# Shaping a nanobody against a bacterial NTF2 family protein

An arginine stood out at this site on a bacterial nuclear transport factor 2 family protein, offering a positive charge beside a largely hydrophobic surface. The starting nanobody met it with an aspartate.

Target sequence: MNTNENNNALVIAKAYFEAMANKDIEKLMTLVSDKVTTTSPLGNLEGRESFQNFAEGFARMINKLTLITAFGDNKEAVIVYHSNTIPVPDATVAEYIVVEDNKISSVQVIYDGTPFAAYAATQSKH

Starting nanobody: QVQLVETGGGLVQPGGSLKLSCAASGSVSGIDMSGWYRQAPGKQRELVATMFIGGFTKSEDSVKGRFTISRDNAKNTVYLQMNSLKPEDTAVYYCNAVIFGPGVLNYWGQGTQVTVSS

All structures were modeled, and every verdict on binding was a prediction drawn from them, not a measurement. Numbering runs sequentially along each chain, without an antibody scheme. Mutations were always in the nanobody, and each mutant was built from and compared with the best design so far, called the reference.

## 1. D32W+F100L

D32 in CDR1 formed a salt bridge with target R60, while F100 in CDR3 lay against target R60, M61, I86, P87 and Y119. With both replaced, the reference remained the better predicted binder. The mutant could not be placed reliably, and losing either the charge pair or the ring may have hurt.

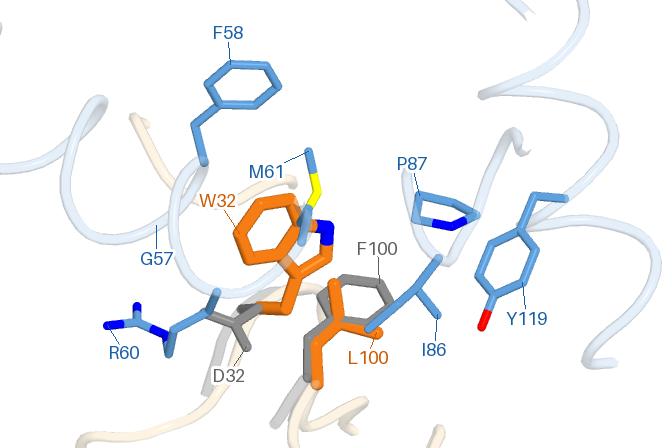
D32W+F100L overlaid on the earlier pose, with old side chains gray, new ones orange and target residues, including R60, M61 and Y119, blue. Only one of the repeated predictions is pictured each time, with dashes for its possible hydrogen bonds; the discussion ignores those that don't recur across predictions.

## 2. F52Y+F100Y

F52 in CDR2 touched target L42, and F100 occupied the patch around target M61 and I86. The predicted effect on binding was unfavorable. No dependable pose emerged, but burying a new hydroxyl at either nonpolar spot could have been costly.

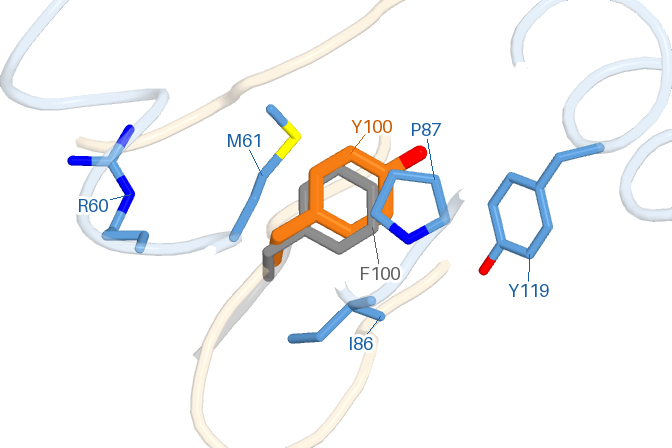
F100Y beside target R60, M61, I86, P87 and Y119.

## 3. F56Y+N106A

F56 in CDR2 covered target L42 through L45 and F54, while N106 in CDR3 hydrogen-bonded to target Q123. Introducing the pair brought a decline in predicted binding. The pose was uncertain, leaving both the added hydroxyl and the removed amide as possible causes.

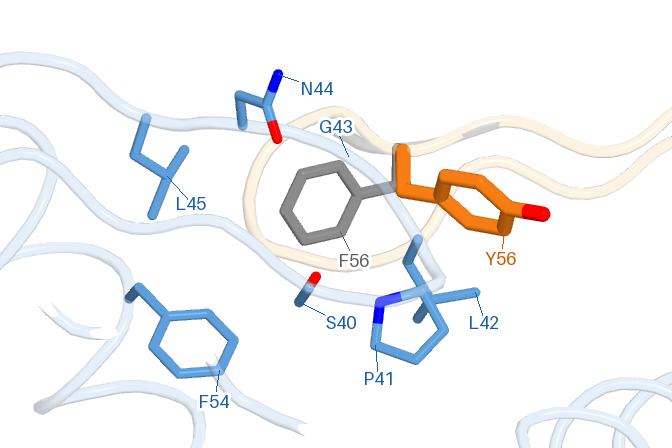
F56Y overlaid on the earlier pose near target L42, L45 and F54.

## 4. F56P+G101N

F56 rested on the patch around target L42, whereas G101 in CDR3 only grazed target R60 and I86. In sum, the prediction was a setback. The model gave no trustworthy placement. Proline removes the aromatic surface and restricts the backbone, although its effect was not separated from the asparagine's.

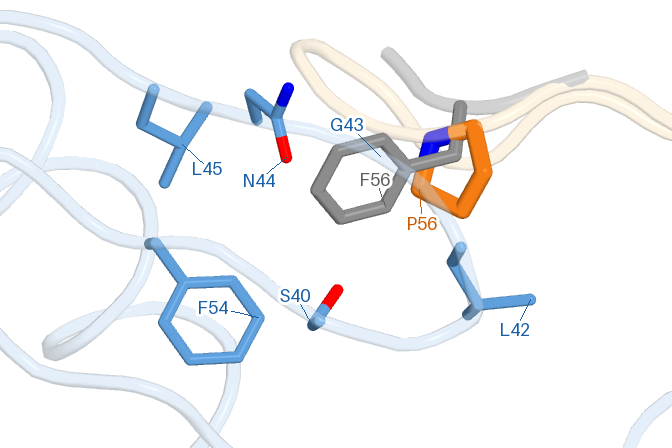
F56P overlaid on the earlier pose near target L42, G43 and F54.

## 5. V98I

V98 in CDR3 had no consistent target contact. With isoleucine there, the mutant was predicted to outperform the reference, and replaced it. I98 reached target Q123, while F100 lost contact with target R60. The extra carbon probably filled a small gap.

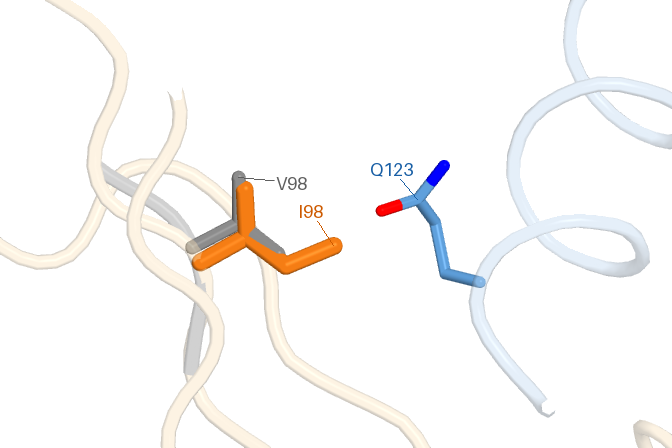
V98I beside target Q123.

## 6. G54D+F56Q

G54 in CDR2 brushed target L45 and F54, both of which the nanobody's F56 also contacted. The computed effect on binding was strongly unfavorable. No reliable pose was found, plausibly because polar side chains suited this hydrophobic patch poorly.

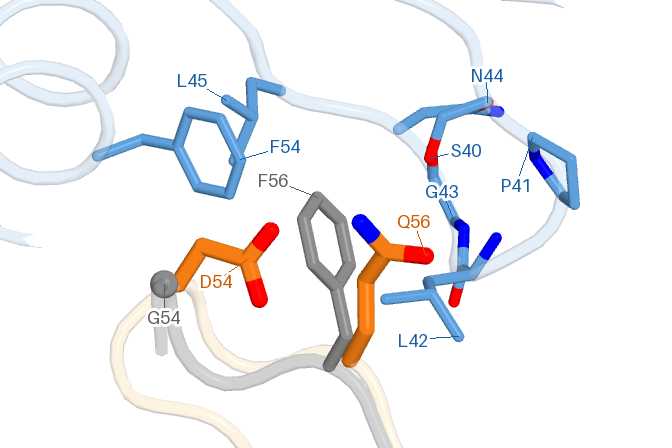
G54D+F56Q overlaid on the earlier pose near target L42, L45 and F54.

## 7. F56Q

Here only F56, the ring against target L42, L45 and F54, was changed. Introducing glutamine brought a steep decline in predicted binding. The placement was again unresolved. This mutation was therefore damaging without G54D, probably because an amide could not replace nonpolar packing.

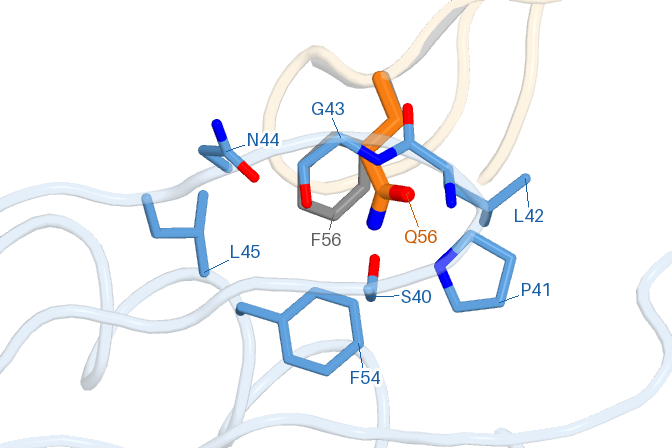
F56Q overlaid on the earlier pose near target L42, L45 and F54.

## 8. N96H+F100L

N96 in CDR3 skimmed target Q123, and F100 sat against target M61, I86, P87 and Y119. The pair amounted to a large predicted setback, with no convincing pose. Leucine may have underfilled the ring's site, but F100L was never tested alone.

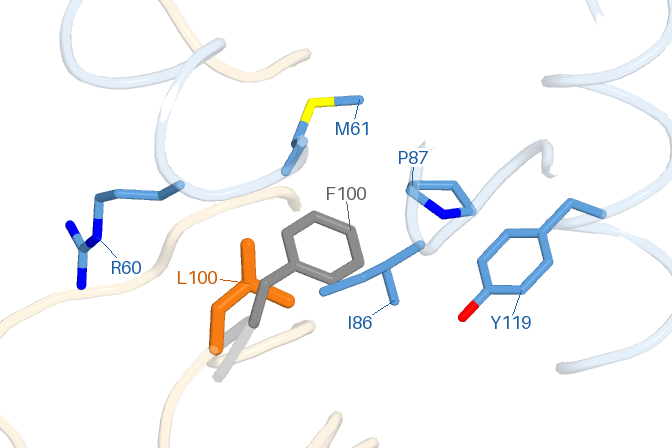
F100L among target M61, I86, P87 and Y119.

## 9. T57Y+K58L

In CDR2, T57 scarcely reached target L42, and K58 leaned on target A117. Once both were changed, the mutant surpassed the reference in predicted binding and was carried forward.

Y57 made a backbone-to-backbone hydrogen bond with target L42, and L58 contacted target L42 and A117. Elsewhere, M33 met target Y119, G30 and R45 gained hydrogen bonds, and I53 left target F54 and M61. Leucine plausibly suited its nonpolar neighbors better than lysine, though either mutation could have helped.

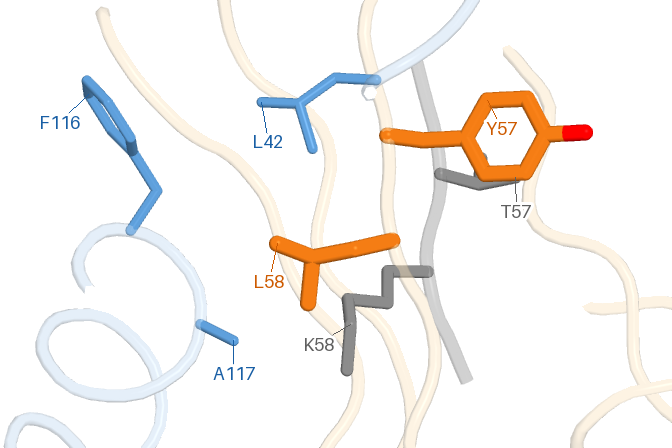
T57Y+K58L beside target L42, F116 and A117.

## 10. G101L

G101 now had no lasting contact with the target. The modeled effect of leucine on binding was favorable, and it was kept. L101 settled against target I86, while I53 lost target G57. Covering more hydrophobic surface was the likely benefit.

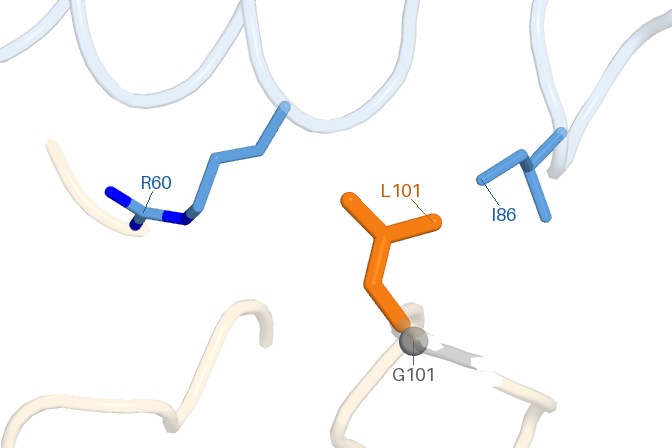
G101L beside target R60 and I86.

## 11. T50Y+I98L

T50 in CDR2 touched target A120, and I98 touched target Q123. Making both changes lowered predicted binding. Y50 still met target A120, but L98 switched to target Y119. Although I53 gained packing, R45 and Y57 each lost a hydrogen bond to the target backbone, suggesting that the nanobody had shifted unhelpfully.

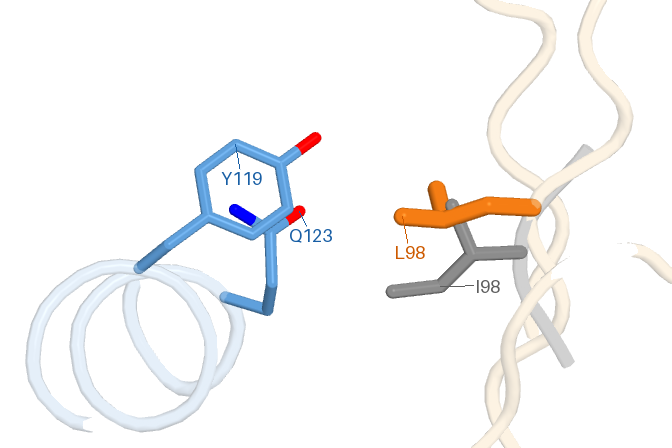
I98L beside target Y119 and Q123.

## 12. I53Y+F56L

I53 in CDR2 only grazed target G57, while F56 covered target S40, L42, G43, L45 and F54. With this pair in place, the mutant was expected to bind better and became the reference. Y53 spread across target E56, G57 and R60, and L56 retained all the ring's partners except S40. Position 56 apparently needed hydrophobicity more than aromaticity.

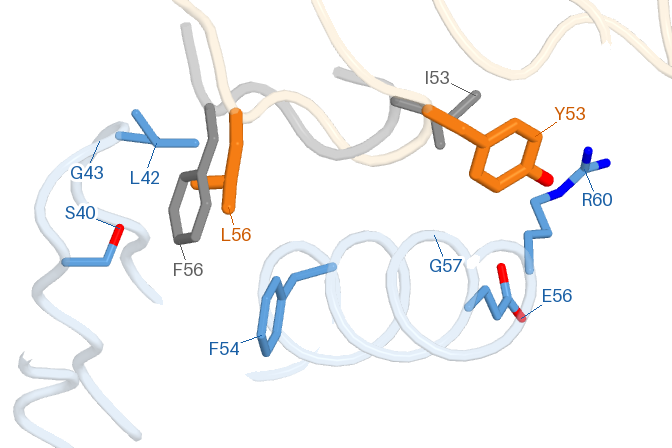
I53Y+F56L near target L42, F54, E56, G57 and R60.

## 13. Y53I+G54S

Y53 lay along target E56, G57 and R60, and G54 lightly touched target L45, N53 and F54. Their replacement had an unfavorable predicted effect. S54 contacted target F54 and G57, but I53 hardly reached that helix. Losing either tyrosine's reach or glycine's flexibility could have been responsible.

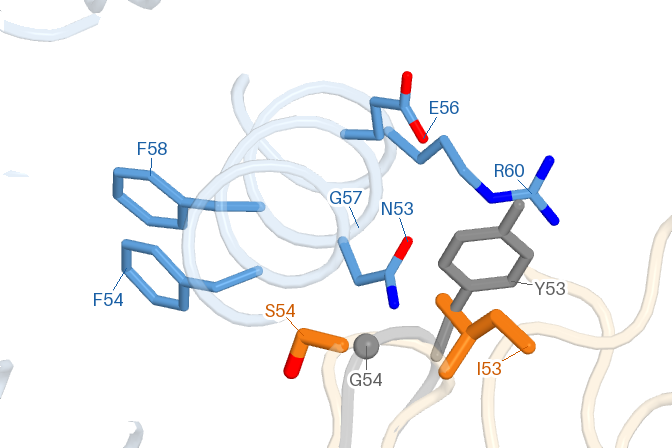
Y53I+G54S near target F54, E56, G57 and R60.

## 14. G30K+S34A+G103R

G30 in CDR1 brushed target R60, while S34 in CDR1 and G103 in CDR3 had no stable target partners. Introducing all three improved predicted binding, and they were retained.

K30 and L101 now lay against target R60, while A34 and R103 made no persistent target contact, and F52 and Y53 lost some packing. Lysine's hydrocarbon stem can pack beside arginine despite their like charges, but these contacts did not clearly explain the gain.

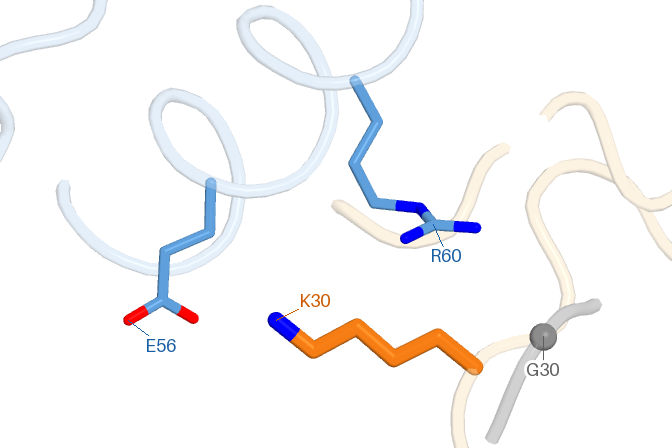
G30K beside target E56 and R60.

## 15. L56Y+I99V

L56 contacted target L42, G43, L45 and F54, and I99 in CDR3 just reached target R60. The computed result was a major setback. Y56 kept leucine's partners and hydrogen-bonded to target S40, while V99 and K30 lost touch with target R60. The new bond may not have repaid the cost of burying a hydroxyl, though I99V could also have hurt.

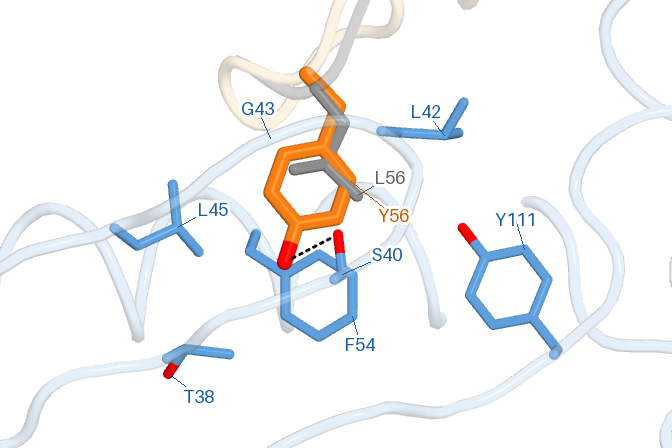
L56Y among target S40, L42, L45 and F54.

## 16. G54P+L58F

G54 sat loosely by target L45, S50, N53 and F54, while L58 pressed against target L42, F116 and A117. Introducing both mutations sharply reduced predicted binding. P54 met target L45, F58 exchanged target L42 for G113, and L56 lost target L42 and G43. A stiffer backbone or bulkier ring may have displaced CDR2.

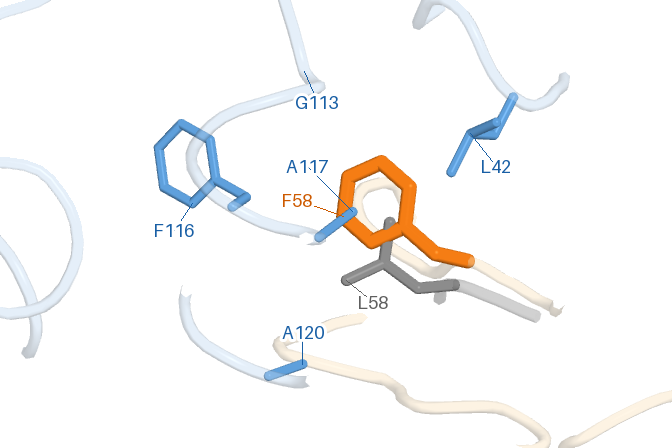
L58F near target L42, G113, F116 and A117.

## 17. G54L

G54, with its faint contacts around target F54, was now changed alone. The verdict was a predicted setback. L54 reached target F54, G57, F58 and M61, but L56 lost target F54. The loop probably needed glycine's small size or backbone freedom more than added packing.

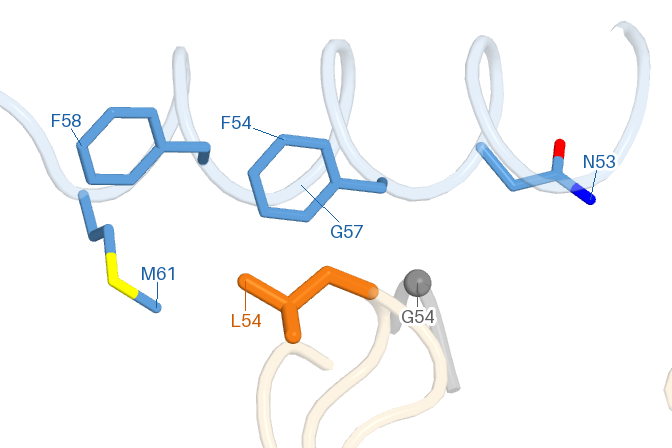
G54L among target F54, G57, F58 and M61.

## 18. L58R

L58 bridged target L42, F116 and A117. With arginine substituted, the reference was by far the better predicted binder. R58 merely grazed target A117, and framework residues R45 and W108 each lost a hydrogen bond. A charged group probably fitted this nonpolar patch badly.

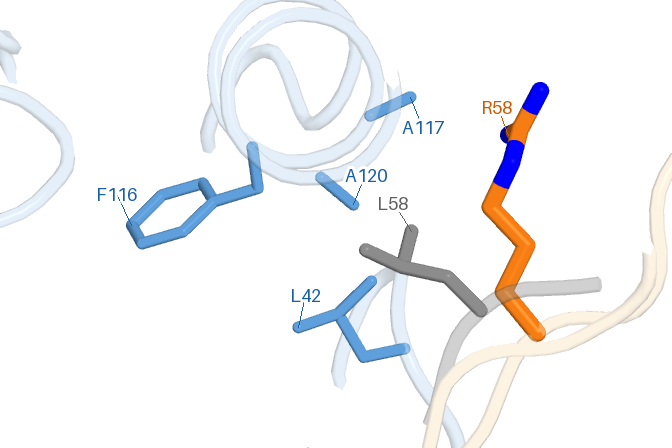
L58R near target L42, F116 and A117.

## What this target wanted

The best design was mutant 14, which carried G30K+S34A+I53Y+F56L+T57Y+K58L+V98I+G101L+G103R. It had a confidently modeled interface and was predicted to bind far better than the start.

Final nanobody: QVQLVETGGGLVQPGGSLKLSCAASGSVSKIDMAGWYRQAPGKQRELVATMFYGGLYLSEDSVKGRFTISRDNAKNTVYLQMNSLKPEDTAVYYCNAIIFLPRVLNYWGQGTQVTVSS

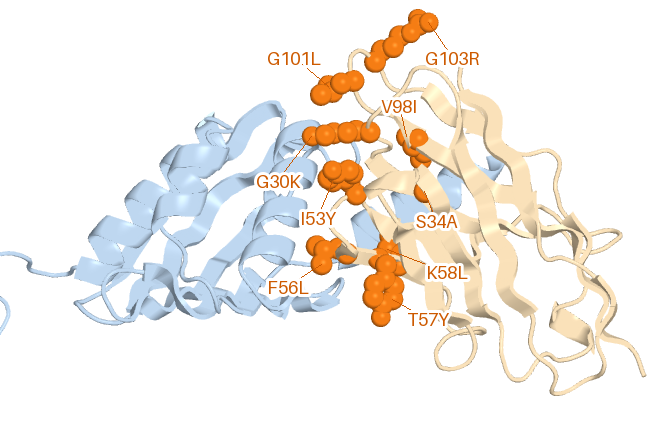
The final complex, with the target pale blue, the nanobody pale orange and side chains that differ from the start as orange spheres.

The predictions favored hydrophobic side chains around target L42: leucine or phenylalanine at nanobody position 56 and leucine at 58, with a backbone hydrogen bond from 57 and glycine at 54. In CDR3, isoleucine at 98 and leucine at 101 each helped alone. F100 covered target M61, I86, P87 and Y119, and every mutant replacing it fared worse, though always alongside another mutation.

Around these patches, the favored design placed Y53 against target G57, paired D32 with target R60, and held the target's A120 to H126 stretch through hydrogen bonds from Y37, R45, N106 and W108.

The predictions argued most directly against glutamine at 56, arginine at 58 and leucine at 54. Combined mutations also cast doubt on proline in CDR2, other replacements for G54, and tyrosine at 50, 52, 56 or 100.